# Reshaping a minibinder against an Asp23/Gls24 family protein

The surface covered by the binder consisted of an exposed strand edge, a neighbouring helix and the loop leading into that helix. It belonged to an Asp23/Gls24 family envelope stress response protein from Eubacteriales.

Target sequence: MGGSKMSATIQNEMGKIVYSDDYIATIVGCAATECYGVVGMAVAKASDGLWNAIKKENLKKGVRISVDESHRLKIDLNVVVEYGISIYAAASSIIETIRYKVESATGLSVKEVNIIVSGIRVQD

Starting binder, 63 residues: SIRIKKFKIPLPGGDILIVVLEKKEGQSDEEFDKIANELLKRLEEEAKSLGLNEKIKVEEEKQ

This is the structural model for those sequences.
């Protein structure tokens, strides 16, 4: 049985809110690009091994959203970071920022944020 | 040929960091291996300085 795609849903005394993956992914993409050391969002090109920068209006394309049975989010994102920064520190900062912004905007719980560093930009 | 190395690093709290290194066109296998080893050492040193004991899982894909 393939897993069915669950929608991110908040149910409370006021009613039911359903959030699209695109909406959540846009929040994630925008938040990630604001983080220190992040050059941009990326989608790797398999054929030539080079990452492609994603324009601001399409930042969600570097993000994947999954929802579990408890309506908790799993967020996977692809980023390019500056060479020479601490990759662990950048990842931790991105994770904290994304969890905060998504939970604040939606009220949903973020279970897991996976950072895929698909490119490292060399400066100088 | 296409070579991709992935360095999978579990983080405290259940989050996961994956660093992807792709061999560039025109790059020799020796140069790629050297860069990959330097990256692994950098990641291991940083993890140690942060008190992280999780092993970095290295996966490689070839053509």
């Amino acid at each position: 049985m393939g897993g069915s795609k669950m929608s991110a849903t908040i149910q409370n005394e006021m009613g039911k809110i359903v959030y699209s993956d695109d909406y959540i992914a846009t929040i994630v993409g925008c938040a990630a690009t604001e983080c220190y050391g992040v050059v941009g969002m990326a989608v790797a090109k398999a054929s030539d091994g080079l990452w492609n920068a994603i324009k601001k209006e399409n930042l969600k394309k570097g993000v994947r959203i999954s929802v579990d049975e408890s309506h908790r989010l799993k967020i996977d994102l692809n980023v390019v970071v500056e060479y020479g920064i601490s990759i662990y520190a950048a990842a931790s900062s991105i994770i904290e920022t994304i969890r905060y912004k998504v939970e604040s905007a939606t009220g949903l719980s973020v279970k897991e944020v996976n950072i895929i560093v698909s490119g490292i930009r060399v400066q100088d | 040929s296409i070579r991709i190395k992935k360095f999978k690093i579990p983080l405290p709290g259940g989050d996961i960091l994956i660093v992807v290194l792709e061999k560039k066109e025109g790059q020799s296998d020796e140069e790629f291996d050297k860069i990959a080893n330097e990256l692994l050492k950098r990641l291991e040193e940083e993890a140690k300085s942060l008190g992280l004991n999780e092993k970095i899982k290295v996966e490689e894909e070839k053509q």

The binder's second strand paired with the target's backbone from V113 to V117, while its first strand and helix gathered around target I87 and Y88. Nothing was measured: the structures were predicted, and every binding outcome was inferred from them.

## Step 1: Position 11

Changing L to F at position 11 was predicted to leave binding about the same. On the binder's first strand, leucine had touched target Y88, and the larger ring also reached S92 and I95. Binder R42 added contacts with target Y83 and I87. The extra contacts brought no evident benefit, and the starting design was kept.

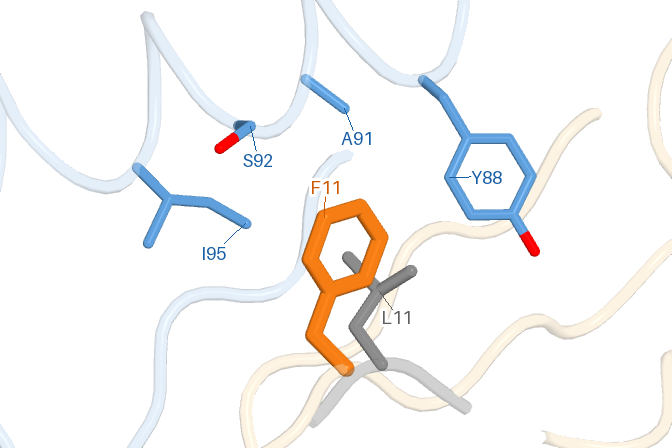
L to F at position 11, with the old side chain in gray, the new one in orange, and target Y88, A91, S92 and I95 in blue. Throughout, dashed lines are the polar contacts of just the one model drawn; the discussion ignores those that don't recur across predictions.

## Step 2: Positions 17 and 22

Together, L to Q at position 17 and E to D at position 22 were predicted to diminish binding greatly. Both lay on the second strand, where L17 had nestled against target I87, A91 and I115, and E22 had only grazed target G49 and L50. The variant could not be placed reliably and was dropped. A polar amide in that hydrophobic patch was the likelier cause, though it was not tested alone.

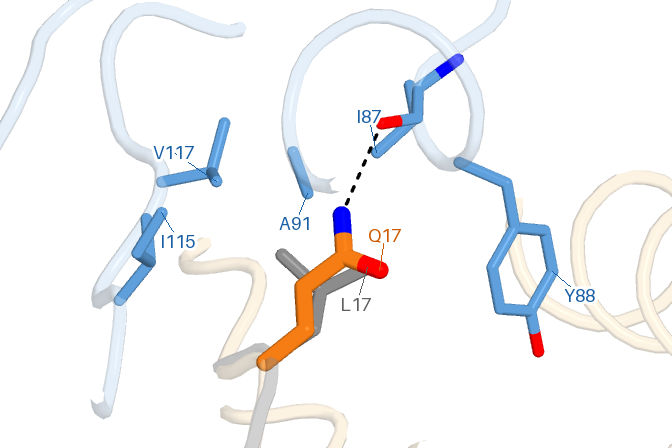
L to Q at position 17, beside target I87, A91 and I115.

## Step 3: Positions 17, 19, 39 and 47

This step combined L to S at position 17, V to M at position 19, L to V at position 39 and A to F at position 47, and was expected to hurt badly. Besides L17, it disturbed binder V19, which had rested on target V117, and helix residues L39 and A47, which had brushed target I87 and met Y88, respectively. No convincing complex emerged. Serine probably left the hydrophobic patch unfilled, but any of the discarded substitutions could have contributed.

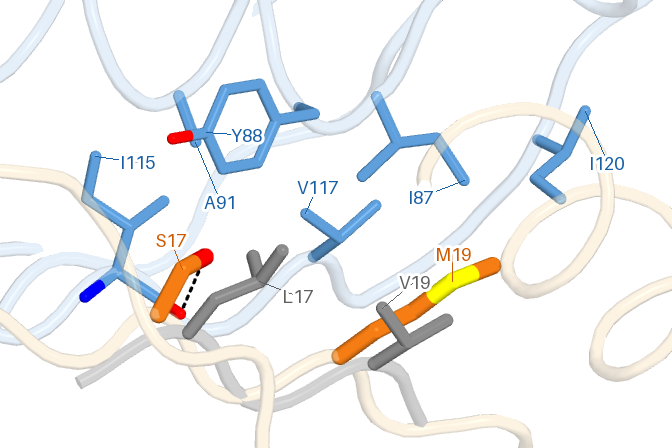
L to S at position 17 and V to M at position 19, near target I87, A91, I115 and V117.

## Step 4: Positions 42 and 46

In the binder's helix, R to K at position 42 with E to Q at position 46 was predicted to diminish binding. R42 had hydrogen-bonded to the backbone of target I85, whereas the shorter lysine only skimmed that loop. Q46 kept the bond to the target's I87 backbone and added one to I85, but lost the bond to S86. Either substitution might have been responsible, and neither was kept.

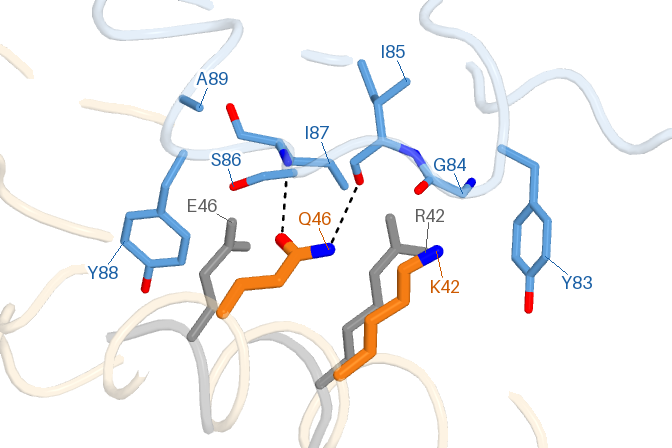
R to K at position 42 and E to Q at position 46, along target Y83 to A89.

## Step 5: Positions 43 and 46

Substituting L to H at position 43 and E to P at position 46 was expected to hurt severely. Binder L43 had leaned on target I87 and Y88, beside the hydrogen bonds made by binder E46. The variant had no dependable binding mode and was set aside. Proline may have distorted the binder's helix, and histidine brought polarity to a hydrophobic contact.

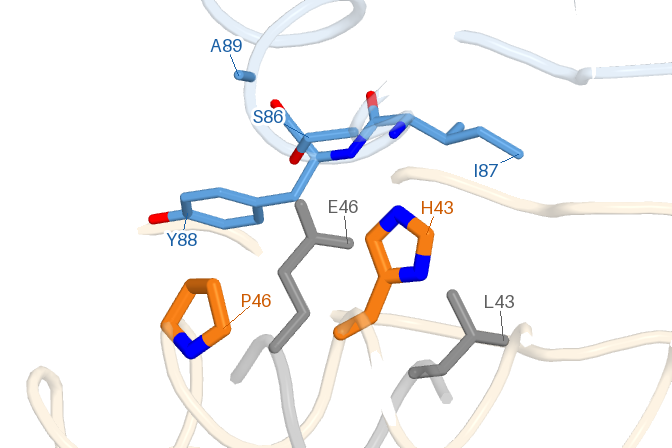
L to H at position 43 and E to P at position 46, facing target S86, I87 and Y88.

## Step 6: Position 46

On its own, E to L at position 46 was predicted to diminish binding, so glutamate stayed. It had hydrogen-bonded to target S86 and the backbone of I87, and with leucine the binder's placement became uncertain. The first turn of a helix exposes backbone NH groups, which suggested that E46 capped the target's helix in a way leucine could not.

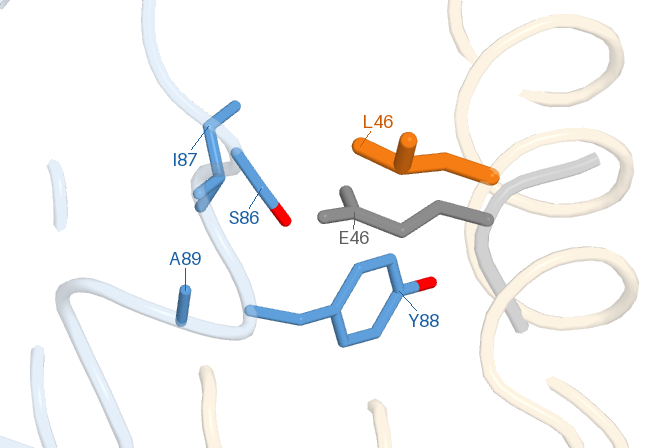
E to L at position 46, next to target S86, I87 and Y88.

## Step 7: Positions 20, 42, 46 and 50

The combination of V to Y at position 20, R to E at position 42, E to K at position 46 and L to F at position 50 was expected to hurt. Binder Y20 preserved the strand pairing and gained packing with target L50 and I116, binder V19 reached target I87, and F50 still met target Y88. However, binder E42 and K46 made none of their predecessors' hydrogen bonds to the target. Those losses plausibly outweighed the new packing, and the set was dropped.

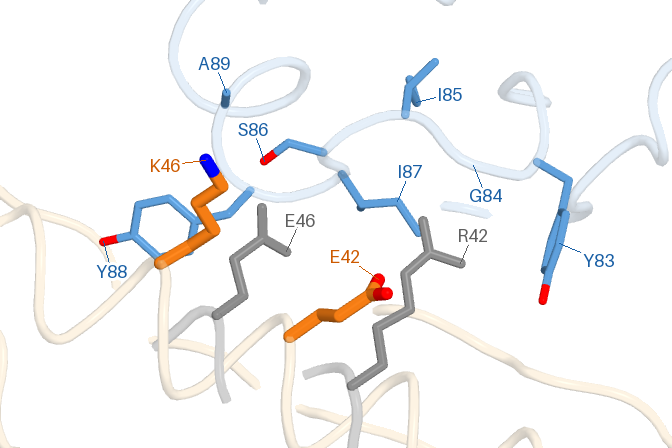
R to E at position 42 and E to K at position 46, opposite target Y83 to A89.

## Step 8: Positions 2, 17, 20 and 46

Next came I to Y at position 2, L to K at position 17, V to L at position 20 and E to G at position 46, jointly predicted to diminish binding sharply. Binder I2 had made no stable contact, and V20 had bonded through its backbone. Suspicion therefore fell on a charge facing the target's hydrophobic patch and on the lost helix cap, although no trustworthy complex was available to check. The starting design stood.

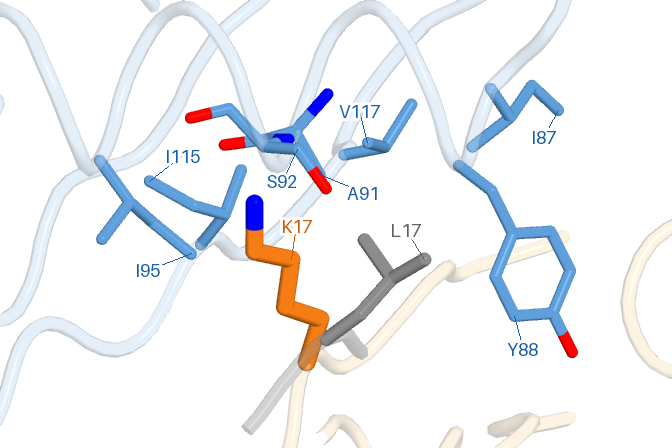
L to K at position 17, with the variant overlaid on the earlier design's pose near target I87, A91 and I115.

## Step 9: Positions 9, 11, 50 and 52

Changing I to S at position 9, L to V at position 11, L to A at position 50 and L to S at position 52 was expected to hurt greatly. All these binder residues had touched target Y88, and the variant found no clear seat on the target. Shrinking them at once probably dismantled the hydrophobic cradle around the ring, and none was carried forward.

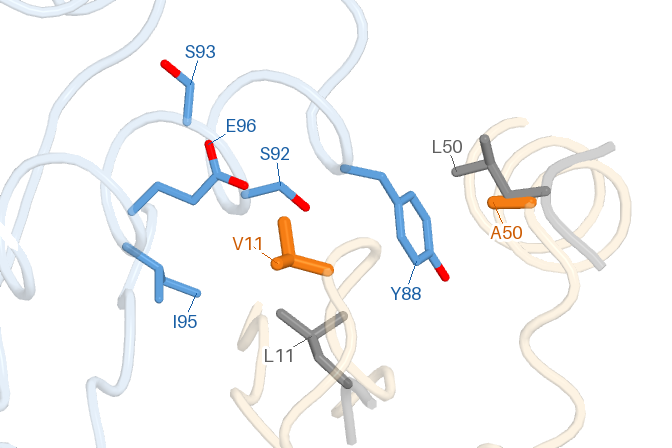
L to V at position 11 and L to A at position 50, superimposed on the earlier design's pose near target Y88, S92 and I95.

## Step 10: Positions 11, 15, 16 and 61

Together, L to M at position 11, D to N at position 15, I to E at position 16 and E to S at position 61 were predicted to boost binding. Flexible M11 lay along target A91, S92 and I95 instead of Y88. Binder N15 traded a salt bridge with target R99 for a hydrogen bond, keeping its contacts with I95 and V113. Binder E16 retained the backbone bonds but lost packing against target N114, and position 61 stayed off the interface.

Methionine may have fitted the target's helix better, but phenylalanine had reached similar residues without benefit, so the source of the gain was unresolved. This became the best design so far.

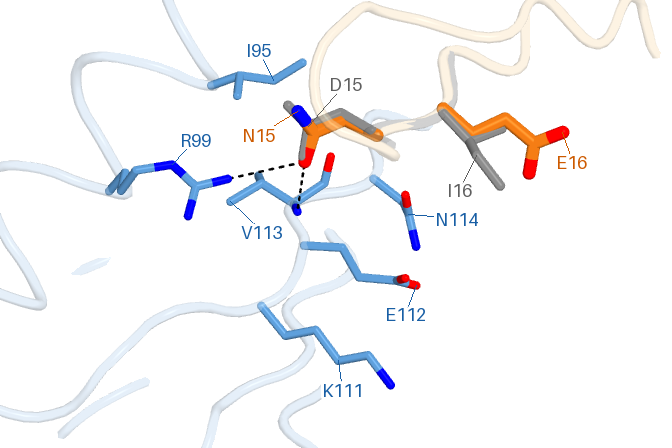
D to N at position 15 and I to E at position 16, near target I95, R99, V113 and N114.

## Step 11: Position 46

Made alone in that design, E to Q at position 46 was expected to hurt. Glutamine kept the bonds to the target's I87 and Y88 backbone and added I85, but lost the S86 hydrogen bond. Binder positions 43 and 46 also stopped packing against target Y88. In this setting a carboxylate seemed the better cap, and it was retained.

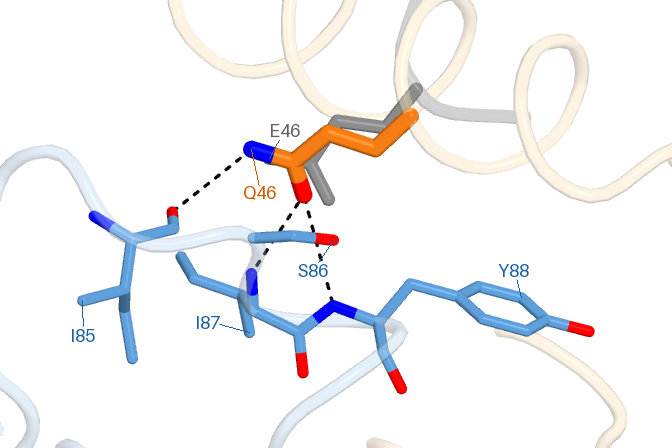
E to Q at position 46, beside target I85, S86, I87 and Y88.

## Step 12: Positions 2 and 16

With I to L at position 2 and E to L at position 16, predicted binding hardly moved. Position 2 still made no lasting contact. Binder L16 packed against target N114 and bonded to the V113 and I115 backbone. Strand pairing apparently mattered more here than the side chain, and the step 10 design stayed.

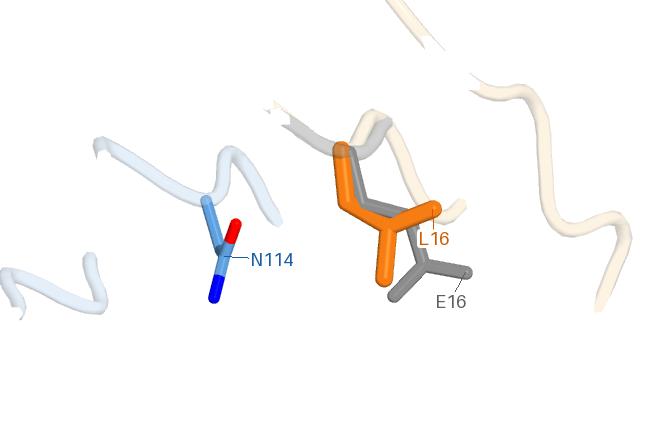
E to L at position 16, alongside target N114.

## Step 13: Positions 17 and 42

Pairing L to F at position 17 with R to L at position 42 was predicted to diminish binding drastically. No credible complex formed, and both were discarded. Phenylalanine may have been too bulky for leucine's place among target I87, A91 and I115, but the loss of arginine's bond to target I85 could also have mattered.

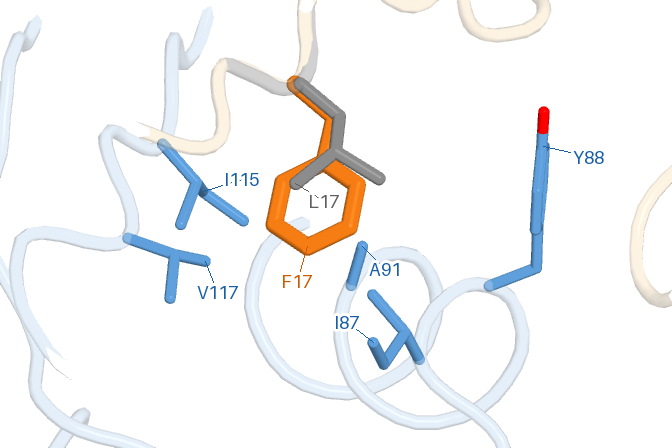
L to F at position 17, among target I87, A91 and I115.

## Step 14: Position 52

A lone substitution, L to A at position 52, was expected to help. This binder loop residue touched target Y88 both before and after. Elsewhere, binder E46 gained packing with target I87 and binder L50 with target A89, while L43 and E46 lost theirs with target Y88. The smaller side chain perhaps let the binder settle differently around the ring. A52 joined the best design so far.

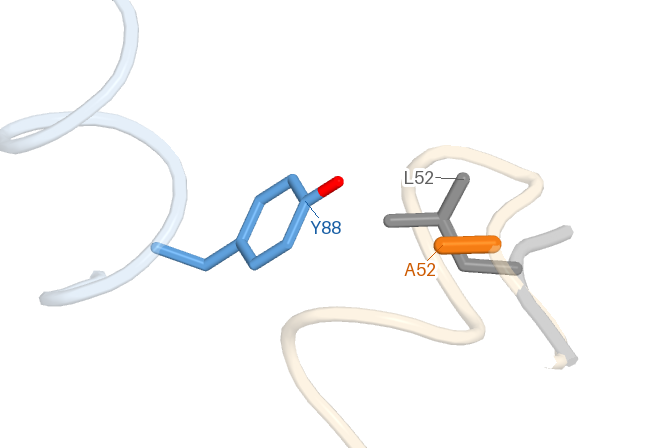
L to A at position 52, next to target Y88.

## Step 15: Positions 47 and 50

In the binder's helix, A to I at position 47 with L to A at position 50 was predicted to boost binding. Both positions still contacted target Y88, and binder E54 now reached it too. Moving hydrophobic bulk back by a helical turn may have cradled the ring more snugly, though neither substitution was isolated. Both were carried forward.

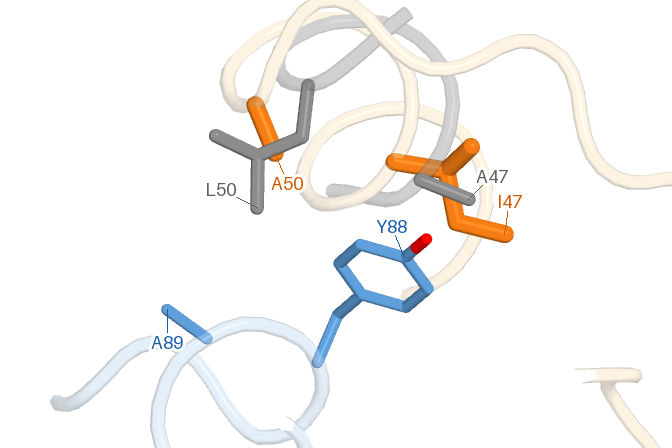
A to I at position 47 and L to A at position 50, by target Y88 and A89.

## Step 16: Positions 38 and 46

Changing E to Q at position 38 and E to Q at position 46 left predicted binding essentially unchanged, and neither was adopted. Position 38 had no stable target contact either way. Q46 kept the bonds to the target's I87 and Y88 backbone and added I85, while binder R42 and E54 lost some packing. Unlike in step 11, glutamate had no hydrogen bond to target S86 to lose, which might explain the tolerance, although Q38 could have played a part.

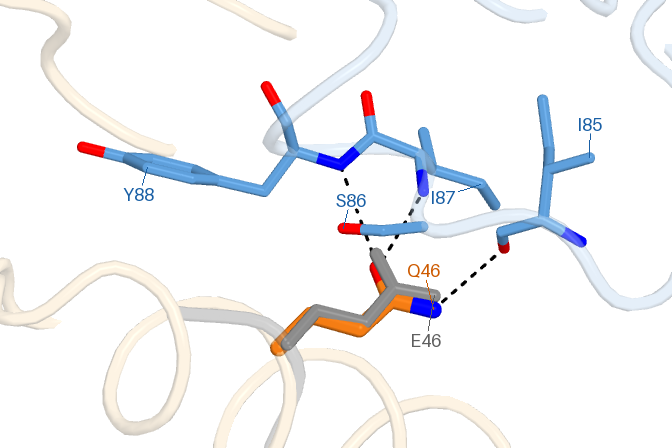
E to Q at position 46, facing target I85 to Y88.

## The resulting design

The best design overall came from step 15 and was predicted to bind far better than the start. It carried M11, N15, E16, I47, A50, A52 and S61.

Final binder: SIRIKKFKIPMPGGNELIVVLEKKEGQSDEEFDKIANELLKRLEEEIKSAGANEKIKVEESKQ

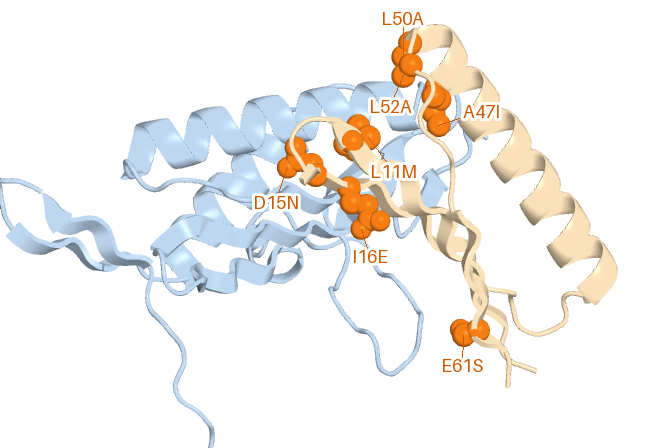
The whole final complex, with the target in pale blue, the binder in pale orange and side chains that differ from the start as orange spheres.

## What this target wants from a binder

The predictions favored a strand paired with the target's edge through the backbone of binder positions 16, 18 and 20, with leucine at 17 filling the patch formed by target I87, A91 and I115. Every variant with a polar, charged or aromatic residue at 17 fared far worse, though each carried other substitutions. Binder M11 and N15 covered the target's helix around I95 as part of a favorable set.

At the start of that helix, the predictions favored a hydrogen-bond acceptor at binder position 46, most consistently glutamate, with R42 and L43 alongside. Hydrophobic, positive or helix-breaking residues at 46 looked best avoided.

Around target Y88, they favored a fitted hydrophobic cradle, with binder I9, M11 and I47 supplying bulk and alanines at 50 and 52. Selective trimming there was predicted to help, whereas stripping several sides of the cradle at once was expected to hurt badly.